# Substitutions in a nanobody against an Rrf2 family regulator

The target is an Rrf2 family transcriptional regulator from unclassified Chloroflexota, possibly one domain of it: MRISTKGEYGIRAMLDLAHHYGEGYIQSSDIAERHQIPENYLCQLLITLRKAGLIRSRRGPQGGHMLSRPPEQISMAAVVIALEGPVAPMSCAQEGIVHDCHLGEACAVREVWLQITEATEKILEETSFRSLLQREKEGLAIRN

The starting nanobody, numbered sequentially rather than by an antibody scheme: EVQLVESGGGLVQAGGSLRLSCVASGILIRNNILAWYRQPPGNERDWVATIETHKTYYADSVKGRFTVSRDNAKNTLYLQMNSLEPEDTATYYCWDLLNQIWGQGTLVTVSS

Modelled complex:
Amino acid sequence: MRISTKGEYGIRAMLDLAHHYGEGYIQSSDIAERHQIPENYLCQLLITLRKAGLIRSRRGPQGGHMLSRPPEQISMAAVVIALEGPVAPMSCAQEGIVHDCHLGEACAVREVWLQITEATEKILEETSFRSLLQREKEGLAIRN
Amino acid sequence: EVQLVESGGGLVQAGGSLRLSCVASGILIRNNILAWYRQPPGNERDWVATIETHKTYYADSVKGRFTVSRDNAKNTLYLQMNSLEPEDTATYYCWDLLNQIWGQGTLVTVSS
């Protein structure tokens, strides 16, 4: 699994919204400036995140974006899958879509890929945006 | 074609229970991220619950009363709703994160 620019910028945007959770709606221009993301690209990412149910958006001068639920209820798995799609290393190890799979002698190999997929999903699921914020806070405290 | 079809809605008295089903076709739900949303009459669609491979999440308003689960053999997502209240009245939708599709919805009406 390789995270693209889309995934990287999307995770940065979600971290920013998690950091400001409870402060109301956040404007995309502010997120873009804080994280040095091209604003047009960020707006496209925010549309994807909204369609995935991960953020809410509101128009108008008091509008912007916010997490749809508390950071402790949003996993890194949900965000990565929304932005990158399946986390499986091989197409035959993807769940949720019917695949052409040559099962003969490769059946045991597919089981290994499924195990890797499950392990990756578990790590991402156990990592909430609350825990990412906490790790960031602890890292800054160590530096100071 | 990828489709999600909800069923199990209906009229129930406060304090009662219902189990909603969401049958998937064209995809396998195993290890997928799936969610339940609801749209109360005249209101926006609200998040209810999410099931991931190893974790589940619930909105505060339903925590302890609702349970999301899946049956991989039947390719079906469930929402068990207990201790129903009139404010649970809504059209309930299932959502597939990977394919970004909604089901058609099933109406739940909770009377006092």

Every structure and outcome here is a computer prediction, untested by experiment.

Trial 1. Problem: Binder Tyr57, in CDR2, touches target Gln73 and hydrogen-bonds to the backbone of target Glu125, while binder Asn99, in CDR3, has no lasting contact. What does Y57W/N99H do? Solution: Predicted affinity is lower than at the start. Trp57 meets target Glu72 and Gln73 without the hydrogen bond, and His99 stays free. The larger ring may fit poorly, though neither substitution is tested alone.

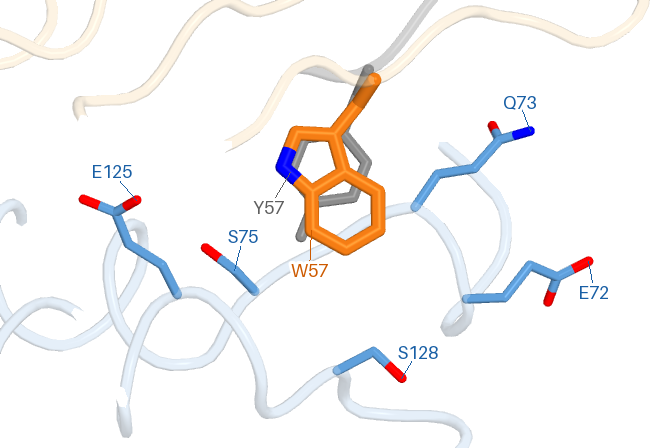
Y57W near target Glu72, Gln73 and Glu125, with the old side chain gray, the new one orange and target residues blue. Only one of the repeated predictions is pictured each time, with dashes for its possible hydrogen bonds; some don't hold up in repeat predictions, and the text doesn't count them.

Trial 2. Problem: Binder Glu52, in CDR2, hydrogen-bonds to target Ser75 and lies against the similarly charged target Glu125. How does E52D fare? Solution: It ranks far worse, and the binder cannot be placed reliably. Aspartate keeps the charge but is one carbon shorter, so it may fall short of Ser75.

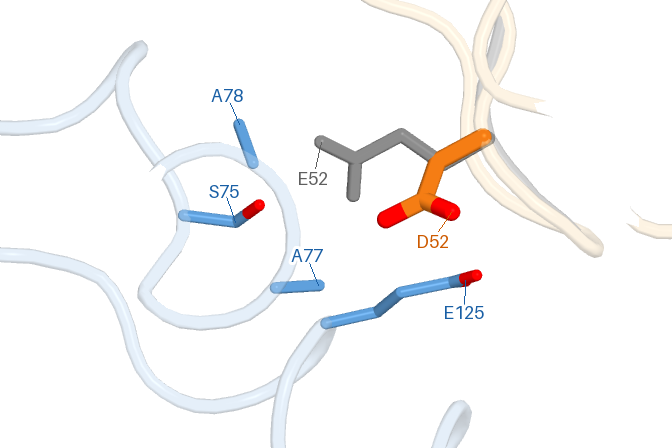
E52D laid onto the earlier design's pose, near target Ser75 and Glu125.

Trial 3. Problem: Neither Gly26 in the binder's CDR1 nor its Asn99 holds on to the target. What follows from G26R/N99R? Solution: Predicted binding is about the same. Arg26 stays free, Arg99 hydrogen-bonds to the backbone of target Gly96, and binder Leu98 meets target Ile81. These additions apparently count for little.

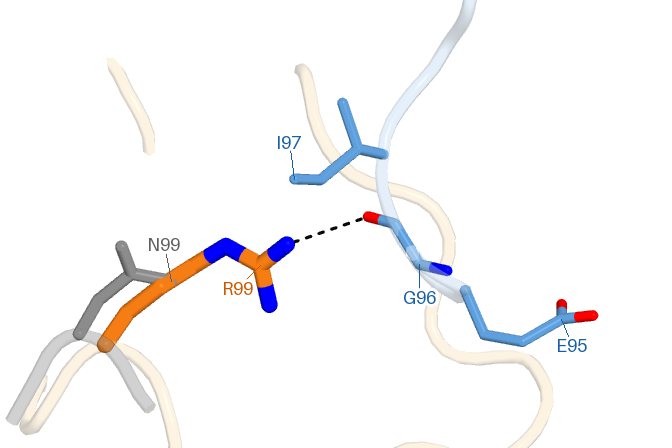
N99R near target Glu95, Gly96 and Ile97.

Trial 4. Problem: Binder Thr53, in CDR2, hydrogen-bonds to target Glu125 through both backbone and side chain. What is the effect of T53H? Solution: It ranks about level with the starting design. His53 keeps those bonds and adds one to target Glu121, while binder Leu98 touches target Ile81. A largely neutral ring may offer these acids little more than threonine does.

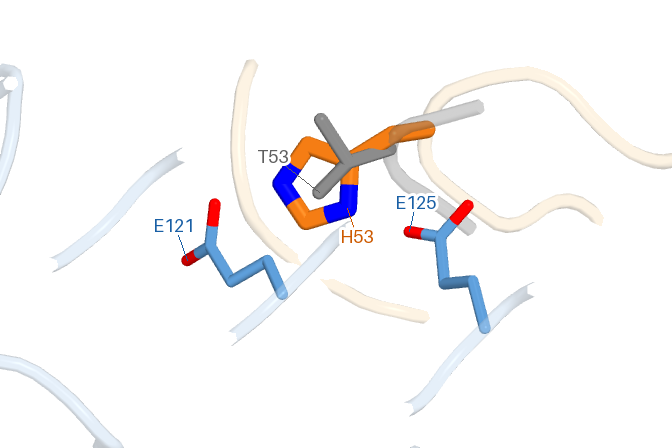
T53H beside target Glu121 and Glu125.

Trial 5. Problem: With binder Thr53 still bonded to target Glu125, how does T53R compare? Solution: Predicted affinity is higher, and this becomes the best design so far. Arg53 keeps the backbone bond and forms salt bridges with target Glu95, Glu118 and Glu121, while binder His54 settles against target Glu125. A long, positive side chain probably suits this acidic cluster.

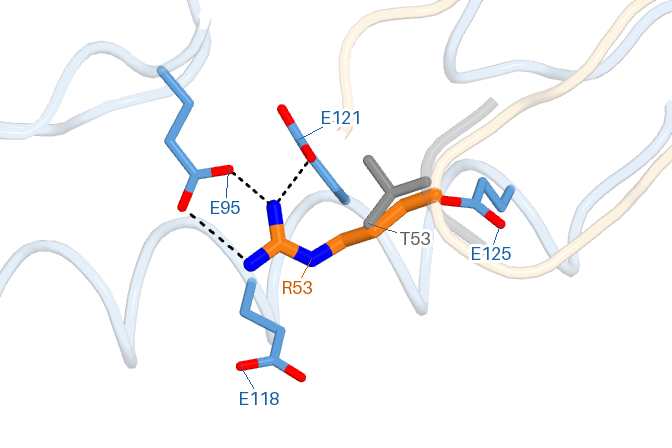
T53R among target Glu95, Glu118, Glu121 and Glu125.

Trial 6. Problem: Binder His54, in CDR2, rests against target Lys122 and Glu125, with a backbone hydrogen bond to the latter. What does H54Y bring? Solution: The variant is expected to be a stronger binder and is carried forward. Tyr54 retains the Lys122 contact and the backbone bond. Binder Leu28 gains target Val98, while binder Lys55 loses a backbone bond to target Glu125. The larger ring may cover lysine's hydrocarbon stem better, though the contacts do not clearly explain the gain.

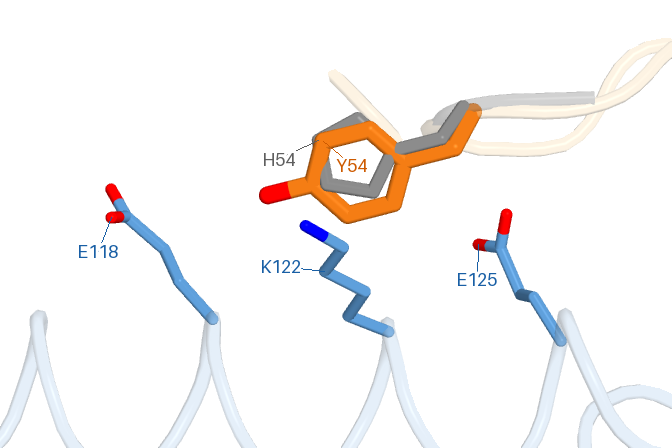
H54Y near target Glu118, Lys122 and Glu125.

Trial 7. Problem: Binder Arg53 pairs with target Glu95, Glu118 and Glu121. What happens with R53N? Solution: Predicted binding is weaker than for the best design so far. Asn53 hydrogen-bonds to target Glu121 and Glu125, but a short, neutral amide seems a poor replacement for the salt bridges.

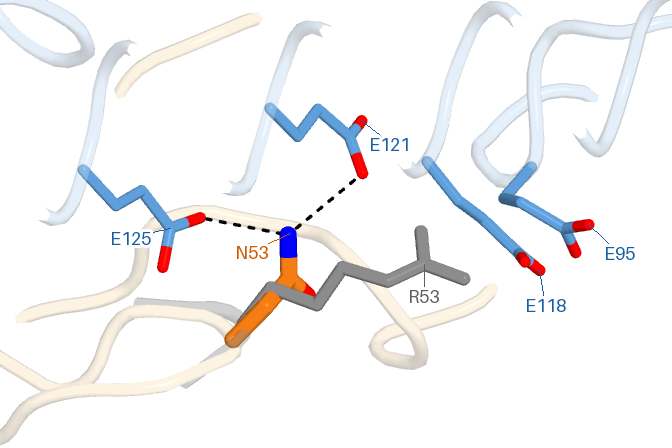
R53N among target Glu95, Glu118, Glu121 and Glu125.

Trial 8. Problem: Binder Asn31, in CDR1, grazes target Glu95, and binder Tyr57 now leans on target Gln73. Where does N31D/Y57F rank? Solution: It ranks worse. Phe57 keeps the Gln73 contact, while Asp31 puts a negative charge near Glu95. Repulsion could contribute, but this trial cannot separate the substitutions.

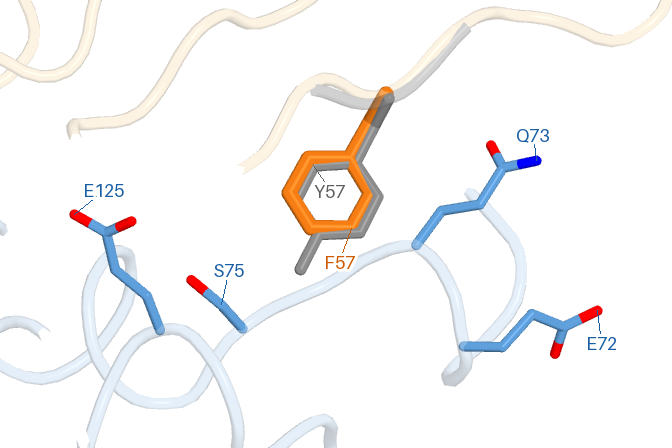
Y57F near target Glu72, Gln73, Ser75 and Glu125.

Trial 9. Problem: Binder Glu52 still bonds to target Ser75 beside the negative target Glu125. What does E52N do? Solution: Predicted affinity is much lower, and no dependable binding arrangement emerges. Removing the like charge does not help. Asparagine is short, like aspartate, which again suggests that glutamate's reach matters.

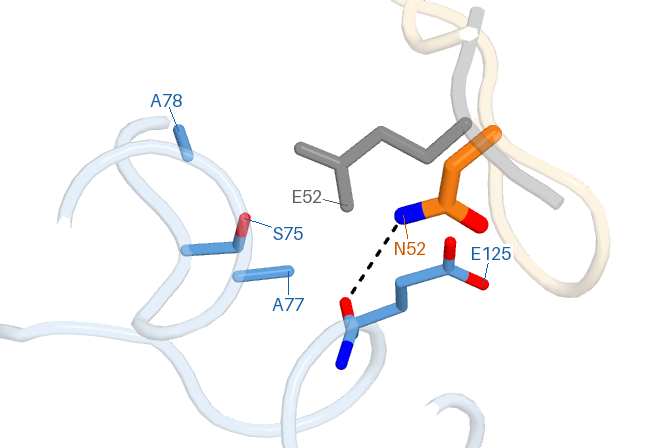
E52N near target Ser75, Ala77, Ala78 and Glu125.

Trial 10. Problem: Binder Asn32, in CDR1, brushes target Glu95 and Gly96, and binder Arg53 bridges to the acidic cluster. How does N32T/R53E fare? Solution: A weaker binder is expected. Thr32 has no lasting contact, and Glu53 keeps only the backbone bond to target Glu125. Binder Tyr54 and Tyr57 gain contacts, while binder Leu28 and Leu97 lose some. Placing an acid among acids is the likeliest cost, although Thr32 may share in it.

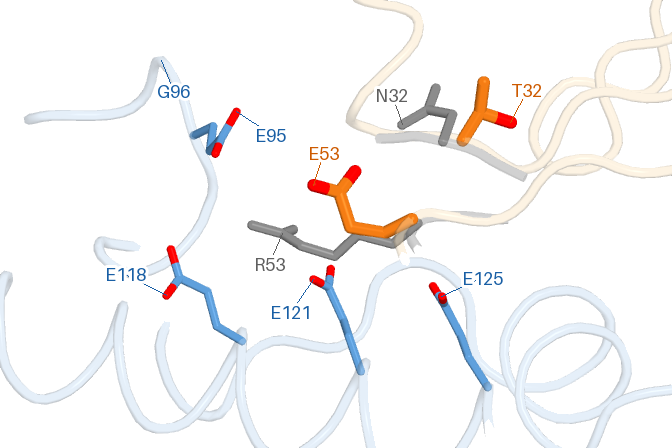
N32T/R53E near target Glu95, Gly96, Glu118 and Glu121.

Trial 11. Problem: Binder Thr50, in CDR2, only just reaches target Arg69, while binder Arg53 holds its salt bridges. What comes of T50D/R53Q? Solution: Predicted affinity is lower. Asp50 forms a salt bridge with Arg69, but Gln53 retains only the backbone bond to target Glu125. The new ion pair probably cannot repay the loss of arginine's.

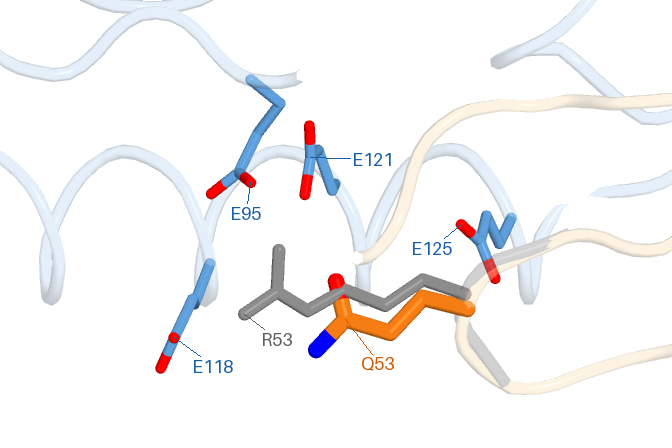
R53Q among target Glu95, Glu118, Glu121 and Glu125.

Trial 12. Problem: Binder Leu28, in CDR1, touches target Gly96 and Val98, and binder Tyr54 covers target Lys122. What is the result of L28A/Y54T? Solution: It ranks worse. Ala28 keeps a backbone bond to Gly96 but loses Val98, and Thr54 gives up Lys122 while adding a side-chain bond to target Glu125. A backbone bond to Glu125 also passes from binder Arg53 to binder Lys55. Reduced packing at either shortened side chain could be responsible.

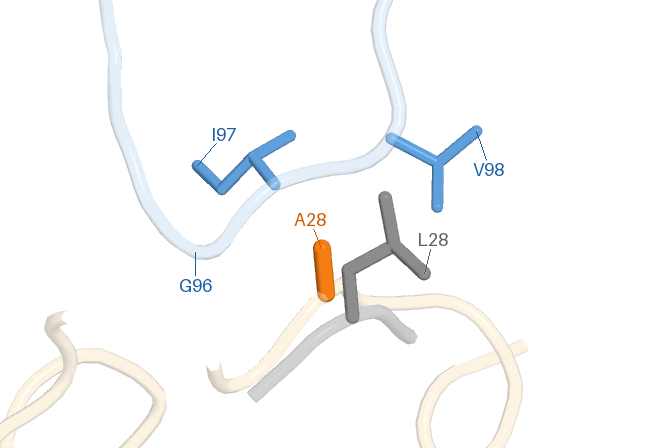
L28A near target Gly96, Ile97 and Val98.

Trial 13. Problem: Binder Lys55, in CDR2, skims target Glu125 and Glu126, and binder Tyr57 touches target Gln73. How does K55V/Y57F compare? Solution: Predicted binding is stronger, making this the best design so far. Val55 nestles against both glutamates, Phe57 spreads over target Glu72, Gln73 and Ser75, and binder Tyr54 gains target Glu121. Closer packing seems worth more here than lysine's loosely placed charge. Neither substitution can take sole credit, and Y57F also appeared in the lower-ranked pair of trial 8.

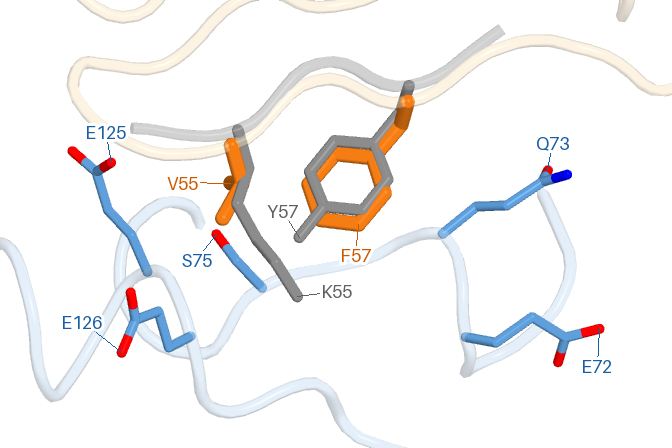
K55V/Y57F near target Glu72, Gln73, Ser75, Glu125 and Glu126.

Trial 14. Problem: Binder Ile33, in CDR1, sits on target Ala77, Ala78 and Ile81, and binder Glu52 bonds to target Ser75. What does I33V/E52R do? Solution: A far weaker binder is expected, with no trustworthy placement on the target. Arginine might have paired with target Glu125, but earlier trials suggest that position 52 needs glutamate's particular fit. The smaller Val33 may also loosen the hydrophobic contact.

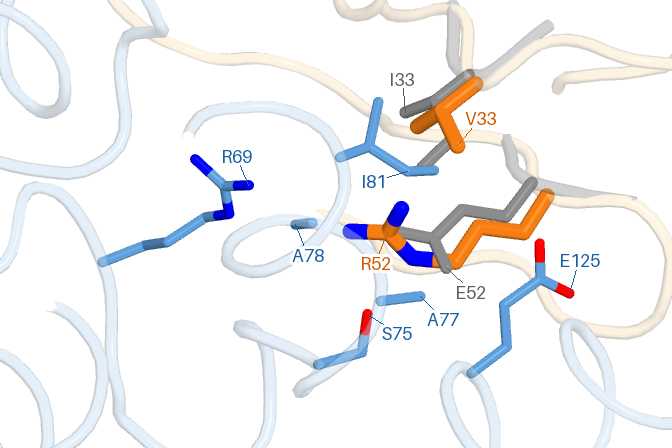
I33V/E52R near target Ser75, Ala77, Ala78, Ile81 and Glu125.

Trial 15. Problem: Binder Glu52 engages target Ser75, and binder Arg53 engages target Glu95, Glu118 and Glu121. Where does E52N/R53W rank? Solution: It ranks far worse, and the modelled complex is too uncertain to interpret. E52N alone had the same effect on an earlier design, so tryptophan's share is unknown, though it cannot form arginine's salt bridges.

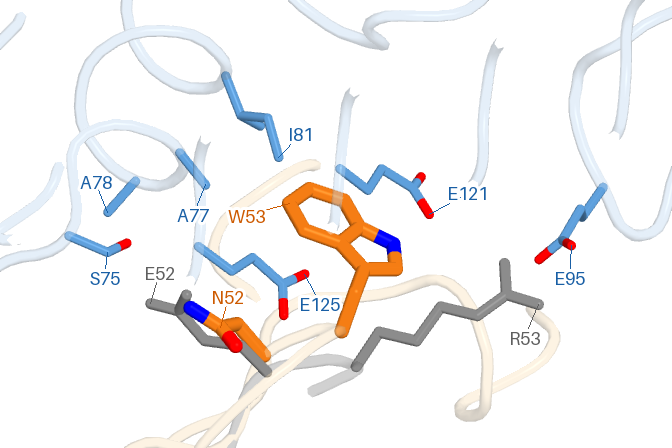
E52N/R53W laid onto the earlier design's pose, near target Ser75, Glu95, Glu121 and Glu125.

Trial 16. Problem: Binder Asn31 now touches and hydrogen-bonds to target Glu95. What does N31D do alone? Solution: Predicted affinity is essentially unchanged. Asp31 loses the bond but stays against Glu95 despite the like charge. The position seems tolerant in this design, which casts doubt on repulsion as the whole explanation for trial 8.

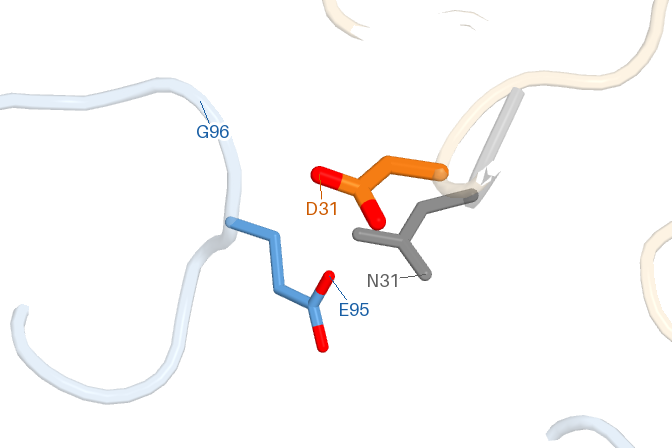
N31D beside target Glu95 and Gly96.

Trial 17. Problem: Binder Ile29, in CDR1, makes no persistent contact with the target. What follows from I29V? Solution: It ranks about the same. Val29 is also out of contact, and binder Asn31 shifts its hydrogen bond from the side chain of target Glu95 to its backbone. Trimming a methyl group away from the interface probably matters little.

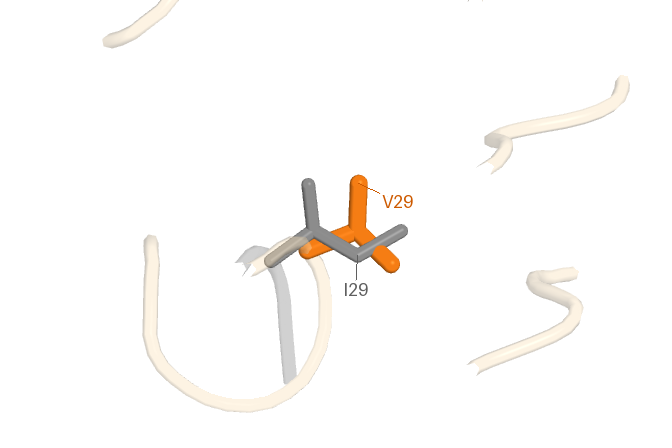
I29V, with no target residue close enough to be drawn.

Trial 18. Problem: Binder Ala59, in CDR2, lightly touches target Gln73. How does A59S fare? Solution: Predicted binding hardly changes. Ser59 makes the same faint contact, and its hydroxyl apparently finds no partner on the target.

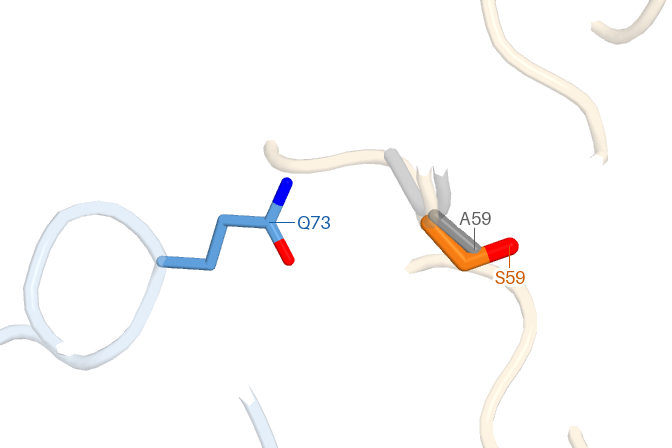
A59S beside target Gln73.

The best design overall comes from trial 13 and carries T53R/H54Y/K55V/Y57F. It ranks far better than the start, and its interface is predicted with confidence.

Its sequence is: EVQLVESGGGLVQAGGSLRLSCVASGILIRNNILAWYRQPPGNERDWVATIERYVTFYADSVKGRFTVSRDNAKNTLYLQMNSLEPEDTATYYCWDLLNQIWGQGTLVTVSS

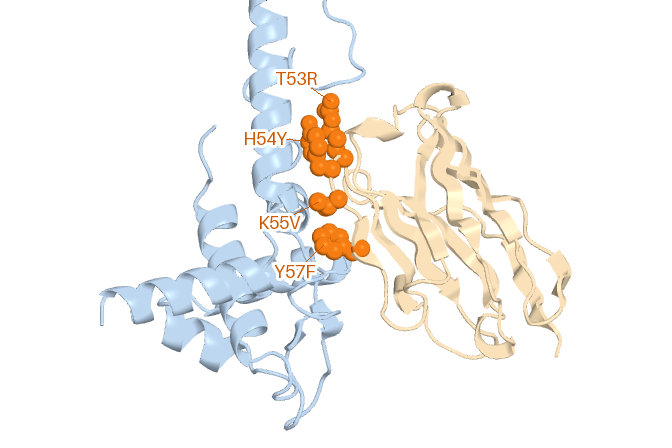
The final complex, with the target pale blue, the binder pale orange and side chains that differ from the start as orange spheres.

Against this target, the predictions favor a closely fitted CDR2. Binder position 52 calls for glutamate, bonded to target Ser75, and position 53 for arginine, reaching target Glu95, Glu118 and Glu121. Tyrosine at binder position 54 suits target Glu121 and Lys122. Binder Val55 and Phe57 are favored as a pair, lying against target Glu125 and Glu126 and against target Glu72, Gln73 and Ser75, respectively.

The modelled interface also rests on hydrophobic side chains, none of them varied alone. Binder Ile33, Trp95, Leu97 and Leu98 cover the target surface around Ala52, Ala78, Ile81 and Pro86. Binder Leu28 meets target Gly96, and framework Trp47 meets target Arg69 and Gln73. Conservative changes at binder positions 29, 31 and 59 make little difference by themselves.

The predictions argue most strongly against replacing binder Glu52, even with aspartate, and also against neutral or acidic replacements for binder Arg53. With less certainty, they discourage tryptophan at binder position 57 and shrinking binder Leu28 and Tyr54 together.